# Nanobody mutations against a LytTR family transcriptional regulator

Target, a LytTR family transcriptional regulator from Bacillaceae: MRATIKLEMLVDVTAENKYAMGAEIFVAGELVKVASLYVTAESGNQAIYLAIARVLEELPNEVDSVLFRSSHRQFIKRTKLRERFEVIADGKTLYFQKVRKQHIALLLADDAIKRQADCIANI

Starting nanobody, numbered sequentially along the chain: QVQLVESGGGLVQPGGSLRLSCAASRSIAGVLAVGWYRQAPGKERESVASHVSDGTIYYADSVKGRFTISRDNAKNTVYLQMNSLKPEDTAVYYCTTLSMEGKRISWGQGTQVTVSS

A model of the two together, with the target as the first chain:
């Protein structure tokens, strides 16, 4: 079973080391979950790593293949991403794609900044 | 739990127009976003249009300039005006709402739009 994750990041400019991540979680082609994540990280790359780990925890056990889509430039260097995430993939095959900005995921990231906390919505 | 009911789908010739409506059973004024998705046979469900709580509107590139989303909070209704329809627009169209405060994603049952000679 395949999941597709639309992932976007914003920096909280009012706080040191705070990043906001928005995720749209599609399973078998349907949007089943969204996440607004408010993370403490030393860098944007670390924030993305933490968000991916957190999103993987939200997937059904039946998911064995995950495509992450983001506008973040880190997704251009996909080989480095695959190496970093091998440990947390937990037997899942991870794919990464650089895409243009994704408006709902950015909206979710902005929600995390306003809420200053994680929030998950489900069907 | 909000219930969403789509209407206004049907069969139309290329170049024609349809107006979809989505009636919500509860207020949609406080939701983060309302929108329309579509799914054609054998394809993944894709976003068509979104109306965000701050008034921002987004469209998929394939429909920009032809489709218009609007909402009437007093009637708890979301609309999709579809103009200059093409065979490629043939799909089931789904209304959706996203409430982060309510921690809920809601979907309608869908309405069929068929664009064919």
């Amino acid at each position: 079973m395949r999941a597709t994750i639309k992932l976007e990041m914003l920096v909280d400019v009012t706080a040191e080391n705070k990043y906001a991540m928005g995720a749209e979680i599609f399973v078998a082609g349907e949007l089943v979950k969204v996440a607004s994540l408010y993370v403490t990280a030393e860098s944007g790359n670390q924030a993305i790593y933490l968000a991916i780990a957190r999103v993987l925890e939200e997937l059904p056990n039946e998911v064995d293949s995950v495509l992450f889509r983001s506008s973040h430039r880190q997704f251009i260097k996909r080989t480095k991403l695959r190496e970093r995430f091998e440990v947390i993939a937990d037997g899942k095959t991870l794919y990464f794609q650089k895409v243009r900005k994704q408006h709902i995921a950015l909206l979710l990231a902005d929600d995390a900044i306003k809420r200053q906390a994680d929030c998950i919505a489900n069907i | 739990q909000v219930q969403l009911v789509e209407s206004g789908g049907g069969l139309v010739q290329p170049g024609g127009s349809l107006r979809l409506s989505c009636a919500a059973s509860r207020s949609i004024a406080g939701v983060l976003a309302v929108g329309w998705y579509r799914q054609a046979p054998g394809k993944e469900r894709e976003s068509v249009a979104s109306h965000v709580s701050d008034g921002t509107i987004y469209y998929a590139d394939s429909v920009k300039g032809r489709f218009t989303i609007s909402r009437d909070n007093a009637k708890n209704t979301v609309y999709l005006q579809m103009n200059s329809l093409k065979p490629e627009d043939t799909a089931v169209y789904y209304c959706t709402t996203l409430s982060m405060e309510g921690k809920r994603i809601s979907w309608g049952q869908g309405t069929q739009v068929t664009v064919s000679s």

All structures and effects on binding are computed predictions, and none has been tested by experiment.

## 1. Y58→V and M100→T

In the nanobody's CDR2, Y58 rests against target H103, while M100 in CDR3 sits among target V34, L108, D111, C119 and A121. With Y58→V and M100→T, predicted affinity falls sharply, and the model finds no reliable binding pose. Both replacements are short and β-branched and may fail to reach the target, but their effects cannot be separated.

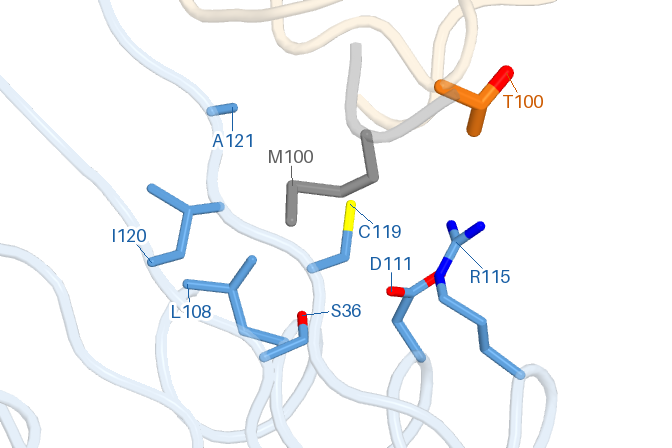
M100→T, overlaid on the earlier pose, with the old side chain gray, the new one orange and target residues, including L108, C119 and A121, blue. Dashes in these pictures mark polar contacts in a single prediction; the text counts only contacts that most of the models share.

## 2. L32→P and S50→R

L32→P replaces a CDR1 leucine that lies against target L107, and S50→R enlarges a CDR2 serine that only grazes target H103 and I104. By the model, this variant is far less likely to bind, and its placement is uncertain. Proline may distort CDR1, arginine may be too bulky for the serine's space, or both.

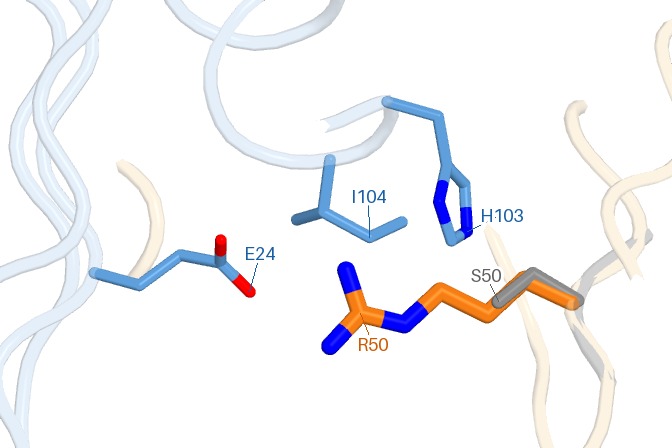
S50→R, overlaid on the earlier pose, with target E24, H103 and I104.

## 3. M100→L and K103→Q

M100→L changes the methionine among target V34, L108, D111, C119 and A121. K103→Q changes a CDR3 lysine that touches target C119 and hydrogen-bonds, backbone to backbone, with target N122. Predicted affinity drops steeply, with no dependable pose. Leucine's branching could fit poorly where flexible methionine fits, and glutamine removes a positive charge. Either could be responsible.

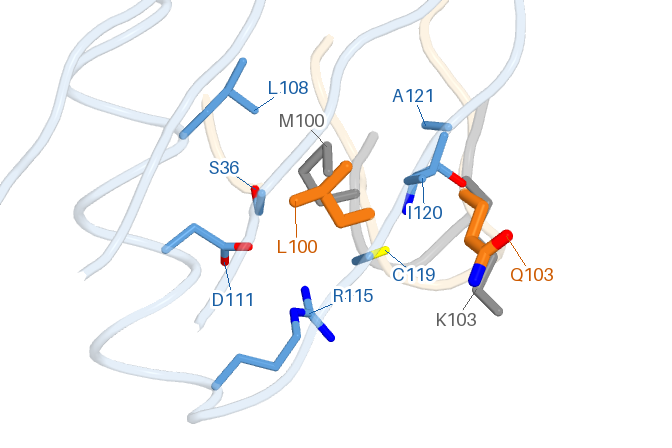
M100→L and K103→Q, with target L108, D111, C119 and A121.

## 4. K103→L

K103→L alone puts a hydrophobic residue in place of the lysine beside target C119 and N122. The variant is much less likely to bind, by the model, which cannot settle on a pose. Leucine could in principle make the same backbone hydrogen bond, so the lysine side chain probably matters through its charge or its long, unbranched shape.

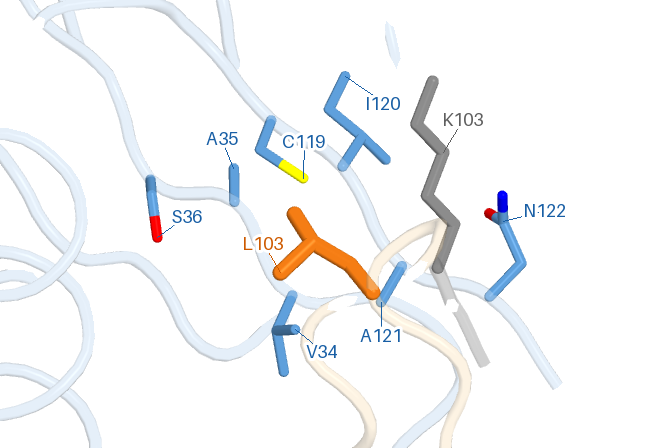
K103→L, overlaid on the earlier pose, with target V34, C119, A121 and N122.

## 5. S99→D

S99→D adds a negative charge at a CDR3 position that barely reaches target A121. Predicted affinity rises, and this becomes the best design so far. D99 has the same faint contact with A121, so the contacts do not explain the gain. An effect on the shape of the loop is one possibility.

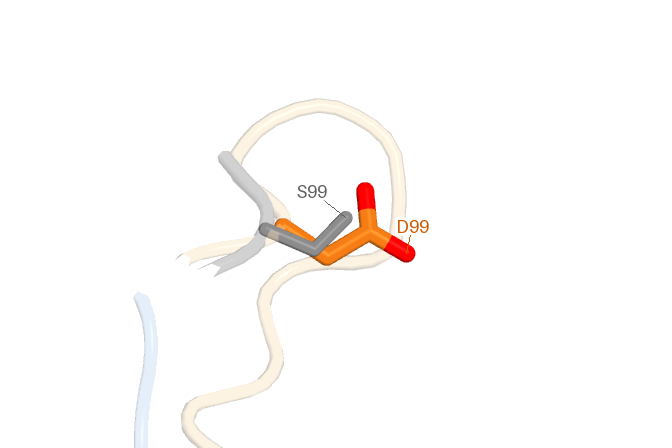
S99→D, with no target residue close enough to be drawn.

## 6. L98→P

In the design carrying D99, CDR3 residue L98 only brushes target V34 and I104. L98→P brings a large fall in predicted affinity and leaves no trustworthy pose. Since the leucine makes so little contact, the likelier cause is the backbone: proline lacks an amide hydrogen and restricts the chain near the base of CDR3.

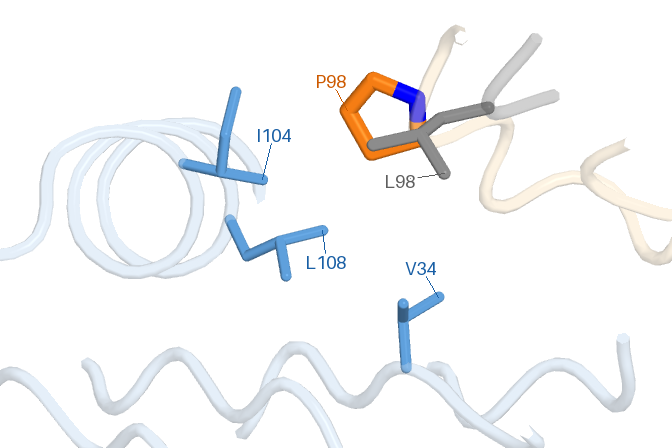
L98→P, with target V34, I104 and L108.

## 7. Y58→G and R104→N

Y58→G removes the ring lying on target H103, and R104→N shortens a CDR3 arginine that skims target A121, N122 and I123. Predicted affinity falls relative to the best design so far. G58 hardly touches H103, N104 gains a hydrogen bond to the backbone of target N122, and nanobody M100 loses contact with target D111. The lost packing may outweigh the new bond, though neither mutation is tested alone.

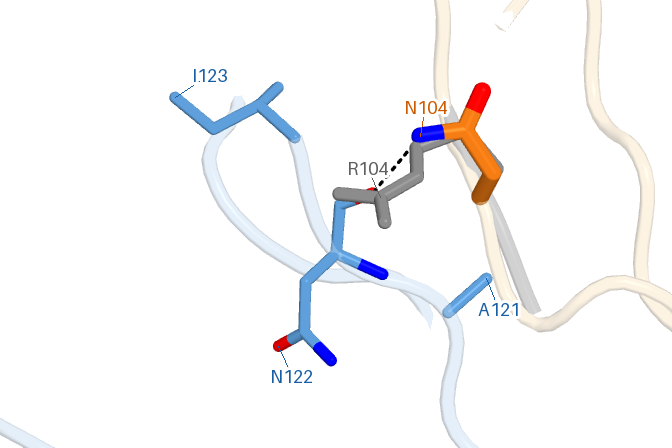
R104→N, with target A121, N122 and I123.

## 8. L98→V and R104→I

L98→V and R104→I replace two light contacts, L98 with target V34 and I104, and R104 with target A121 to I123. By the model, the pair is less likely to bind. V98 packs against V34, while the new isoleucine stays marginal. Nanobody Y37 and I105 gain packing on target F26 and L31, respectively, and nanobody L32 trades target D111 for L108. However, hydrogen bonds from nanobody Y37 to target E24 and from nanobody E44 to target T4 disappear, which may account for the decline.

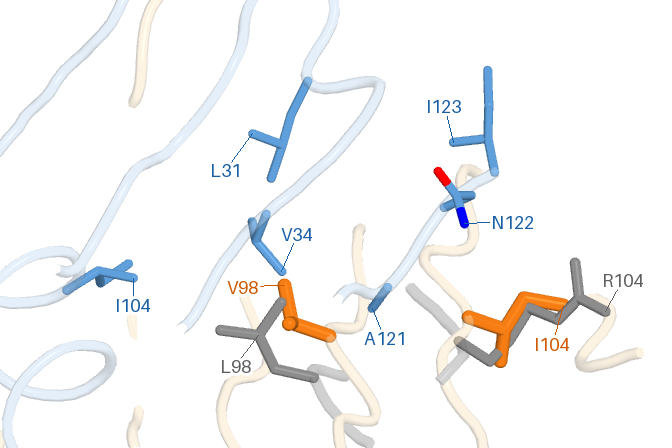
L98→V and R104→I, with target V34, I104, A121 and N122.

## 9. L98→F

L98→F puts an aromatic ring where leucine just reaches target V34 and I104. Predicted affinity is essentially unchanged, and L98 stays. F98 packs against target L31, V34 and I104, and nanobody A33 meets target L107. Possibly offsetting these gains, nanobody M100 loses target D111 and nanobody D54 comes near the like-charged target D110.

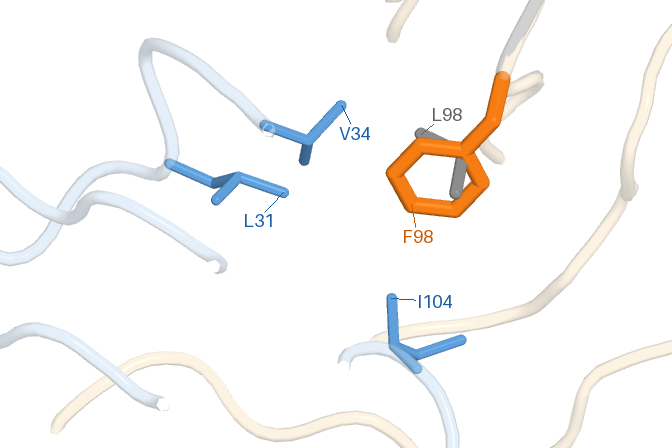
L98→F, with target L31, V34 and I104.

## 10. D99→N

D99→N removes the charge from the residue that grazes target A121 while keeping its shape. The variant is about as likely to bind, by the model, and D99 is retained. N99 touches A121 just as lightly. The advantage over serine therefore seems not to require a negative charge, and may reflect a loop conformation that aspartate and asparagine both favor.

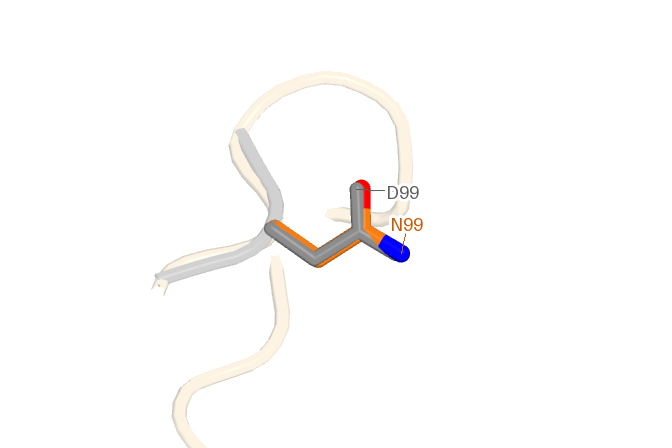
D99→N, with no target residue near enough to appear.

## 11. Y58→S and K103→I

Y58→S shrinks the residue on target H103, and K103→I replaces the lysine next to target C119 and N122. Predicted affinity falls a long way, and no convincing pose emerges. Serine may lose the H103 contact, but the result also resembles that of K103→L, so the isoleucine could be enough to explain it.

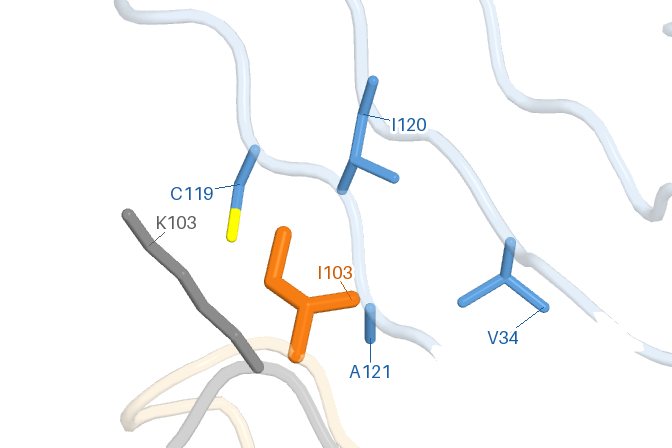
K103→I, overlaid on the earlier pose, with target V34, C119, I120 and A121.

## 12. K103→I

Here K103→I is made alone, at the lysine that touches target C119 and pairs with the N122 backbone. The variant is far less likely to bind, by the model, and again lacks a reliable pose. This mutation suffices for a loss like that in trial 11, which therefore says little about Y58→S. Branched hydrophobic side chains appear unsuited to position 103.

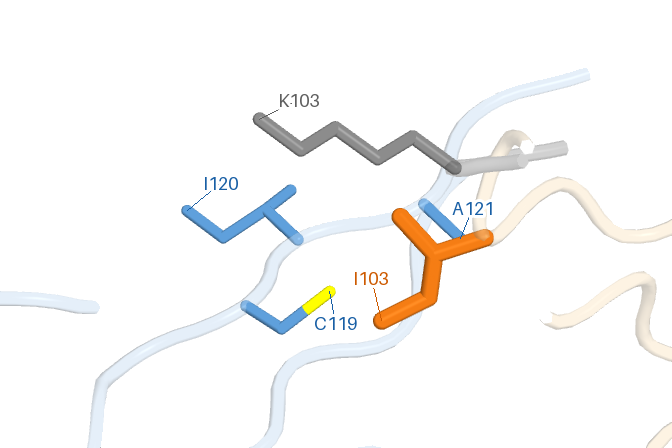
K103→I alone, overlaid on the earlier pose, with target C119, I120 and A121.

## 13. L32→S

In the best design so far, nanobody L32 lies against L107 and D111 on a target helix. L32→S lowers predicted affinity. The serine keeps no consistent contact with the target, and nanobody D54 approaches the like-charged target D110. A small polar side chain probably cannot cover the helix surface that leucine does.

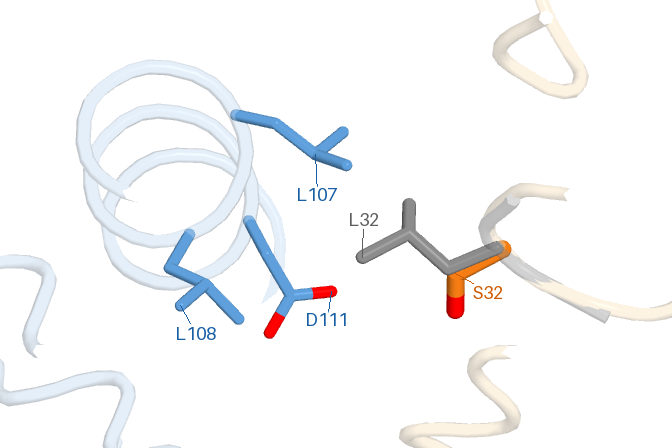
L32→S, with target L107, L108 and D111.

## 14. S50→K and I105→L

S50→K lengthens a serine that just meets target I104. I105→L changes a CDR3 residue that nestles against target K33, V34, A121, N122 and I123 and forms a backbone hydrogen bond with N122. Predicted affinity plunges, and the pose is uncertain. Lysine may crowd position 50, as arginine may have in trial 2. Leucine may also suit strand-like pairing less well than β-branched isoleucine, and the trial cannot distinguish these causes.

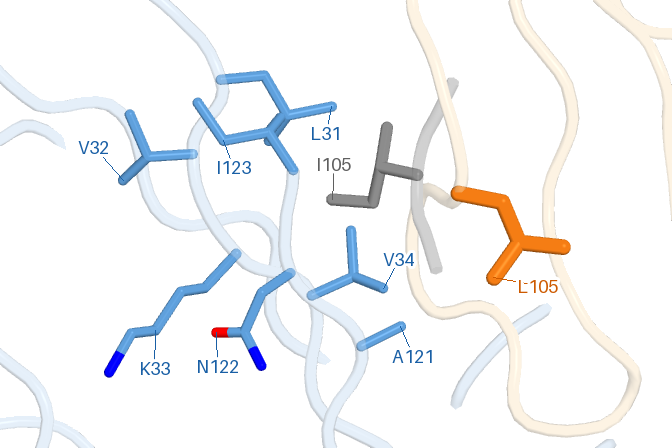
I105→L, overlaid on the earlier pose, with target K33, V34, A121, N122 and I123.

## 15. S50→A and Y58→K

S50→A removes the hydroxyl from the serine near target I104, and Y58→K replaces the ring on target H103. By the model, this variant is more likely to bind, and it becomes the best design so far, keeping D99. A50 lightly touches target I104 and L107, and K58 still packs on H103. Framework residue S47 now rests against H103 and I104, while nanobody V52 loosens from L107 and M100 from target D111. The nanobody may sit better against this helix, but neither mutation can be credited alone.

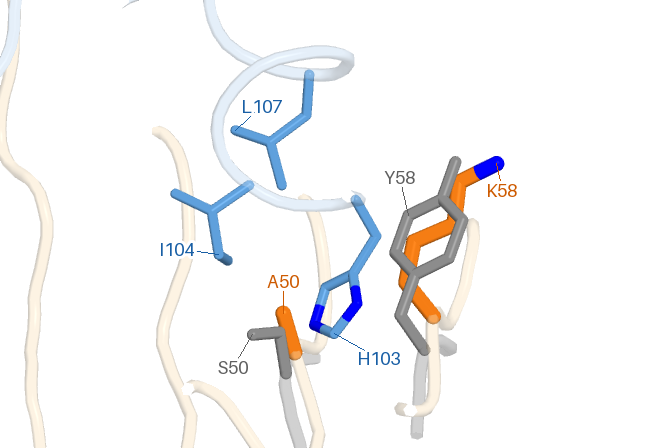
Y58→K and S50→A, with target H103, I104 and L107.

## 16. K103→R

In the design with A50, K58 and D99, the only steady contact of K103 is its backbone hydrogen bond with target N122. K103→R leaves predicted affinity about level, so lysine stays. R103 keeps the bond and packs against target C119. Set beside the leucine and isoleucine results, this suggests that the position needs a long, positively charged side chain, although no salt bridge is seen to explain why.

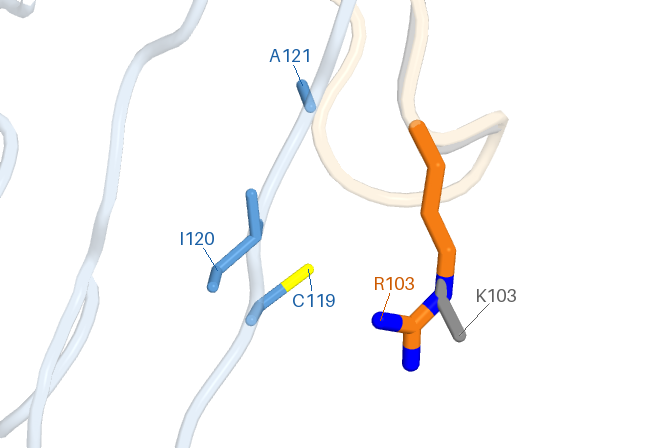
K103→R, with target C119, I120 and A121.

## 17. V52→I and M100→I

V52→I enlarges a CDR2 residue that now barely meets target L107, and M100→I replaces the methionine against target V34, L108, C119 and A121. The result is a steep fall in predicted affinity. I52 packs on L107, and nanobody R45 and K103 gain contacts with target F26 and C119, respectively. I100 keeps L108 and C119 but loses V34 and A121. Poorer filling of this site is a plausible cause, though V52→I may contribute.

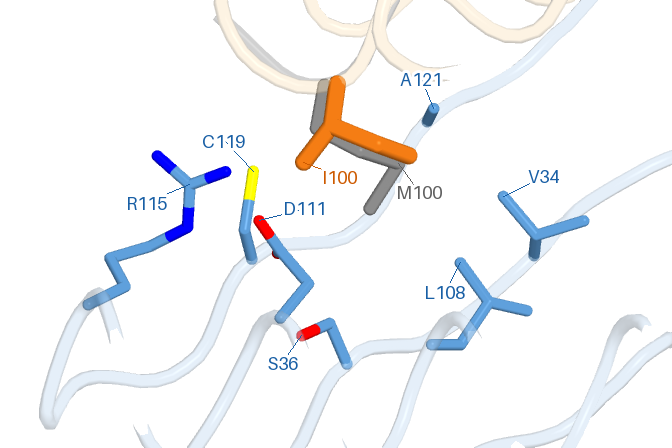
M100→I, with target V34, L108, C119 and A121.

## 18. D99→R and K103→L

D99→R reverses the charge of the residue that skims target A121, and K103→L replaces the lysine whose backbone pairs with target N122. Binding becomes far less likely, by the model, and no pose is well supported. K103→L alone caused a similar loss in trial 4, so the effect of R99 remains unknown.

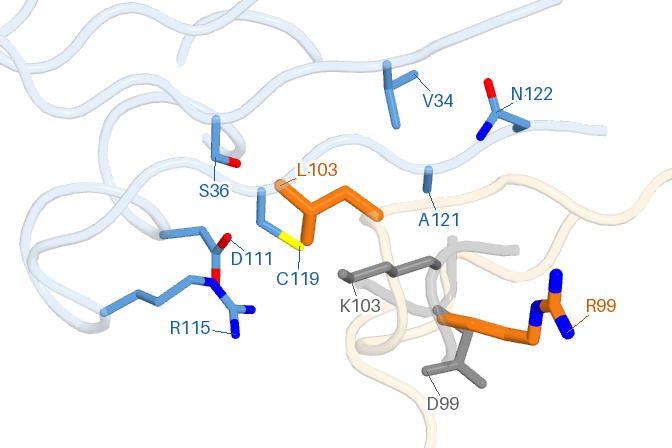
K103→L and D99→R, overlaid on the earlier pose, with target D111, R115, C119 and N122.

## The final design and what the target favors

The best design overall comes from trial 15 and carries S50→A, Y58→K and S99→D. Its predicted affinity is far above that of the starting nanobody, and its interface is modeled with confidence.

Final sequence: QVQLVESGGGLVQPGGSLRLSCAASRSIAGVLAVGWYRQAPGKERESVAAHVSDGTIKYADSVKGRFTISRDNAKNTVYLQMNSLKPEDTAVYYCTTLDMEGKRISWGQGTQVTVSS

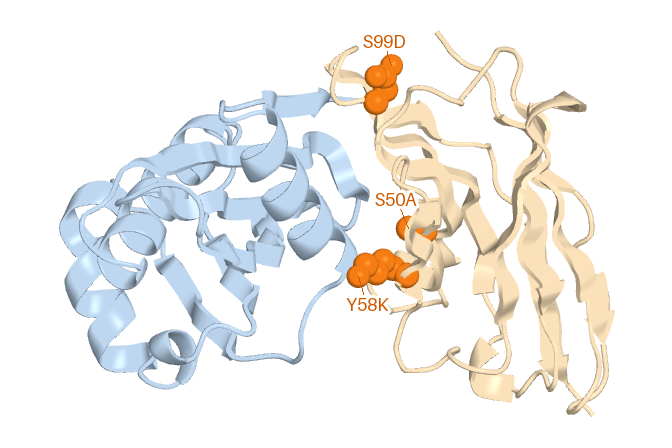
The final complex, with the target pale blue, the nanobody pale orange and side chains that differ from the start as orange spheres.

The predictions favor a CDR3 that lies along the target's C-terminal strand, with nanobody K103 and I105 making backbone hydrogen bonds to target N122. Position 103 does best with lysine or arginine. Flexible M100 bridges target V34, L108, C119 and A121, and I105 covers target L31, K33, V34 and A121 to I123. Both are best kept, although their replacements were only tried alongside other mutations. Position 99 favors aspartate or asparagine over serine, and position 98 accepts leucine or phenylalanine.

Along the target helix, the predictions favor hydrophobic L32 against target L107 and D111, and the pairing of a small residue at 50 with a side chain at 58 long enough to reach target H103. Unmutated residues complete the modeled interface: nanobody Y37 and W107 cover target L31, and Y37, E44 and S47 hydrogen-bond to target E24, T4 and H103, respectively. Nanobody E44, D54 and E101 form salt bridges with target R69, K114 and R115, in that order, though D54 also sits near the like-charged target D110.

The changes the predictions most clearly disfavor are leucine or isoleucine at nanobody position 103, proline at 98 and serine at 32. Long, basic residues at 50 and branched residues at 100 are also best avoided, on the weaker evidence of paired mutations.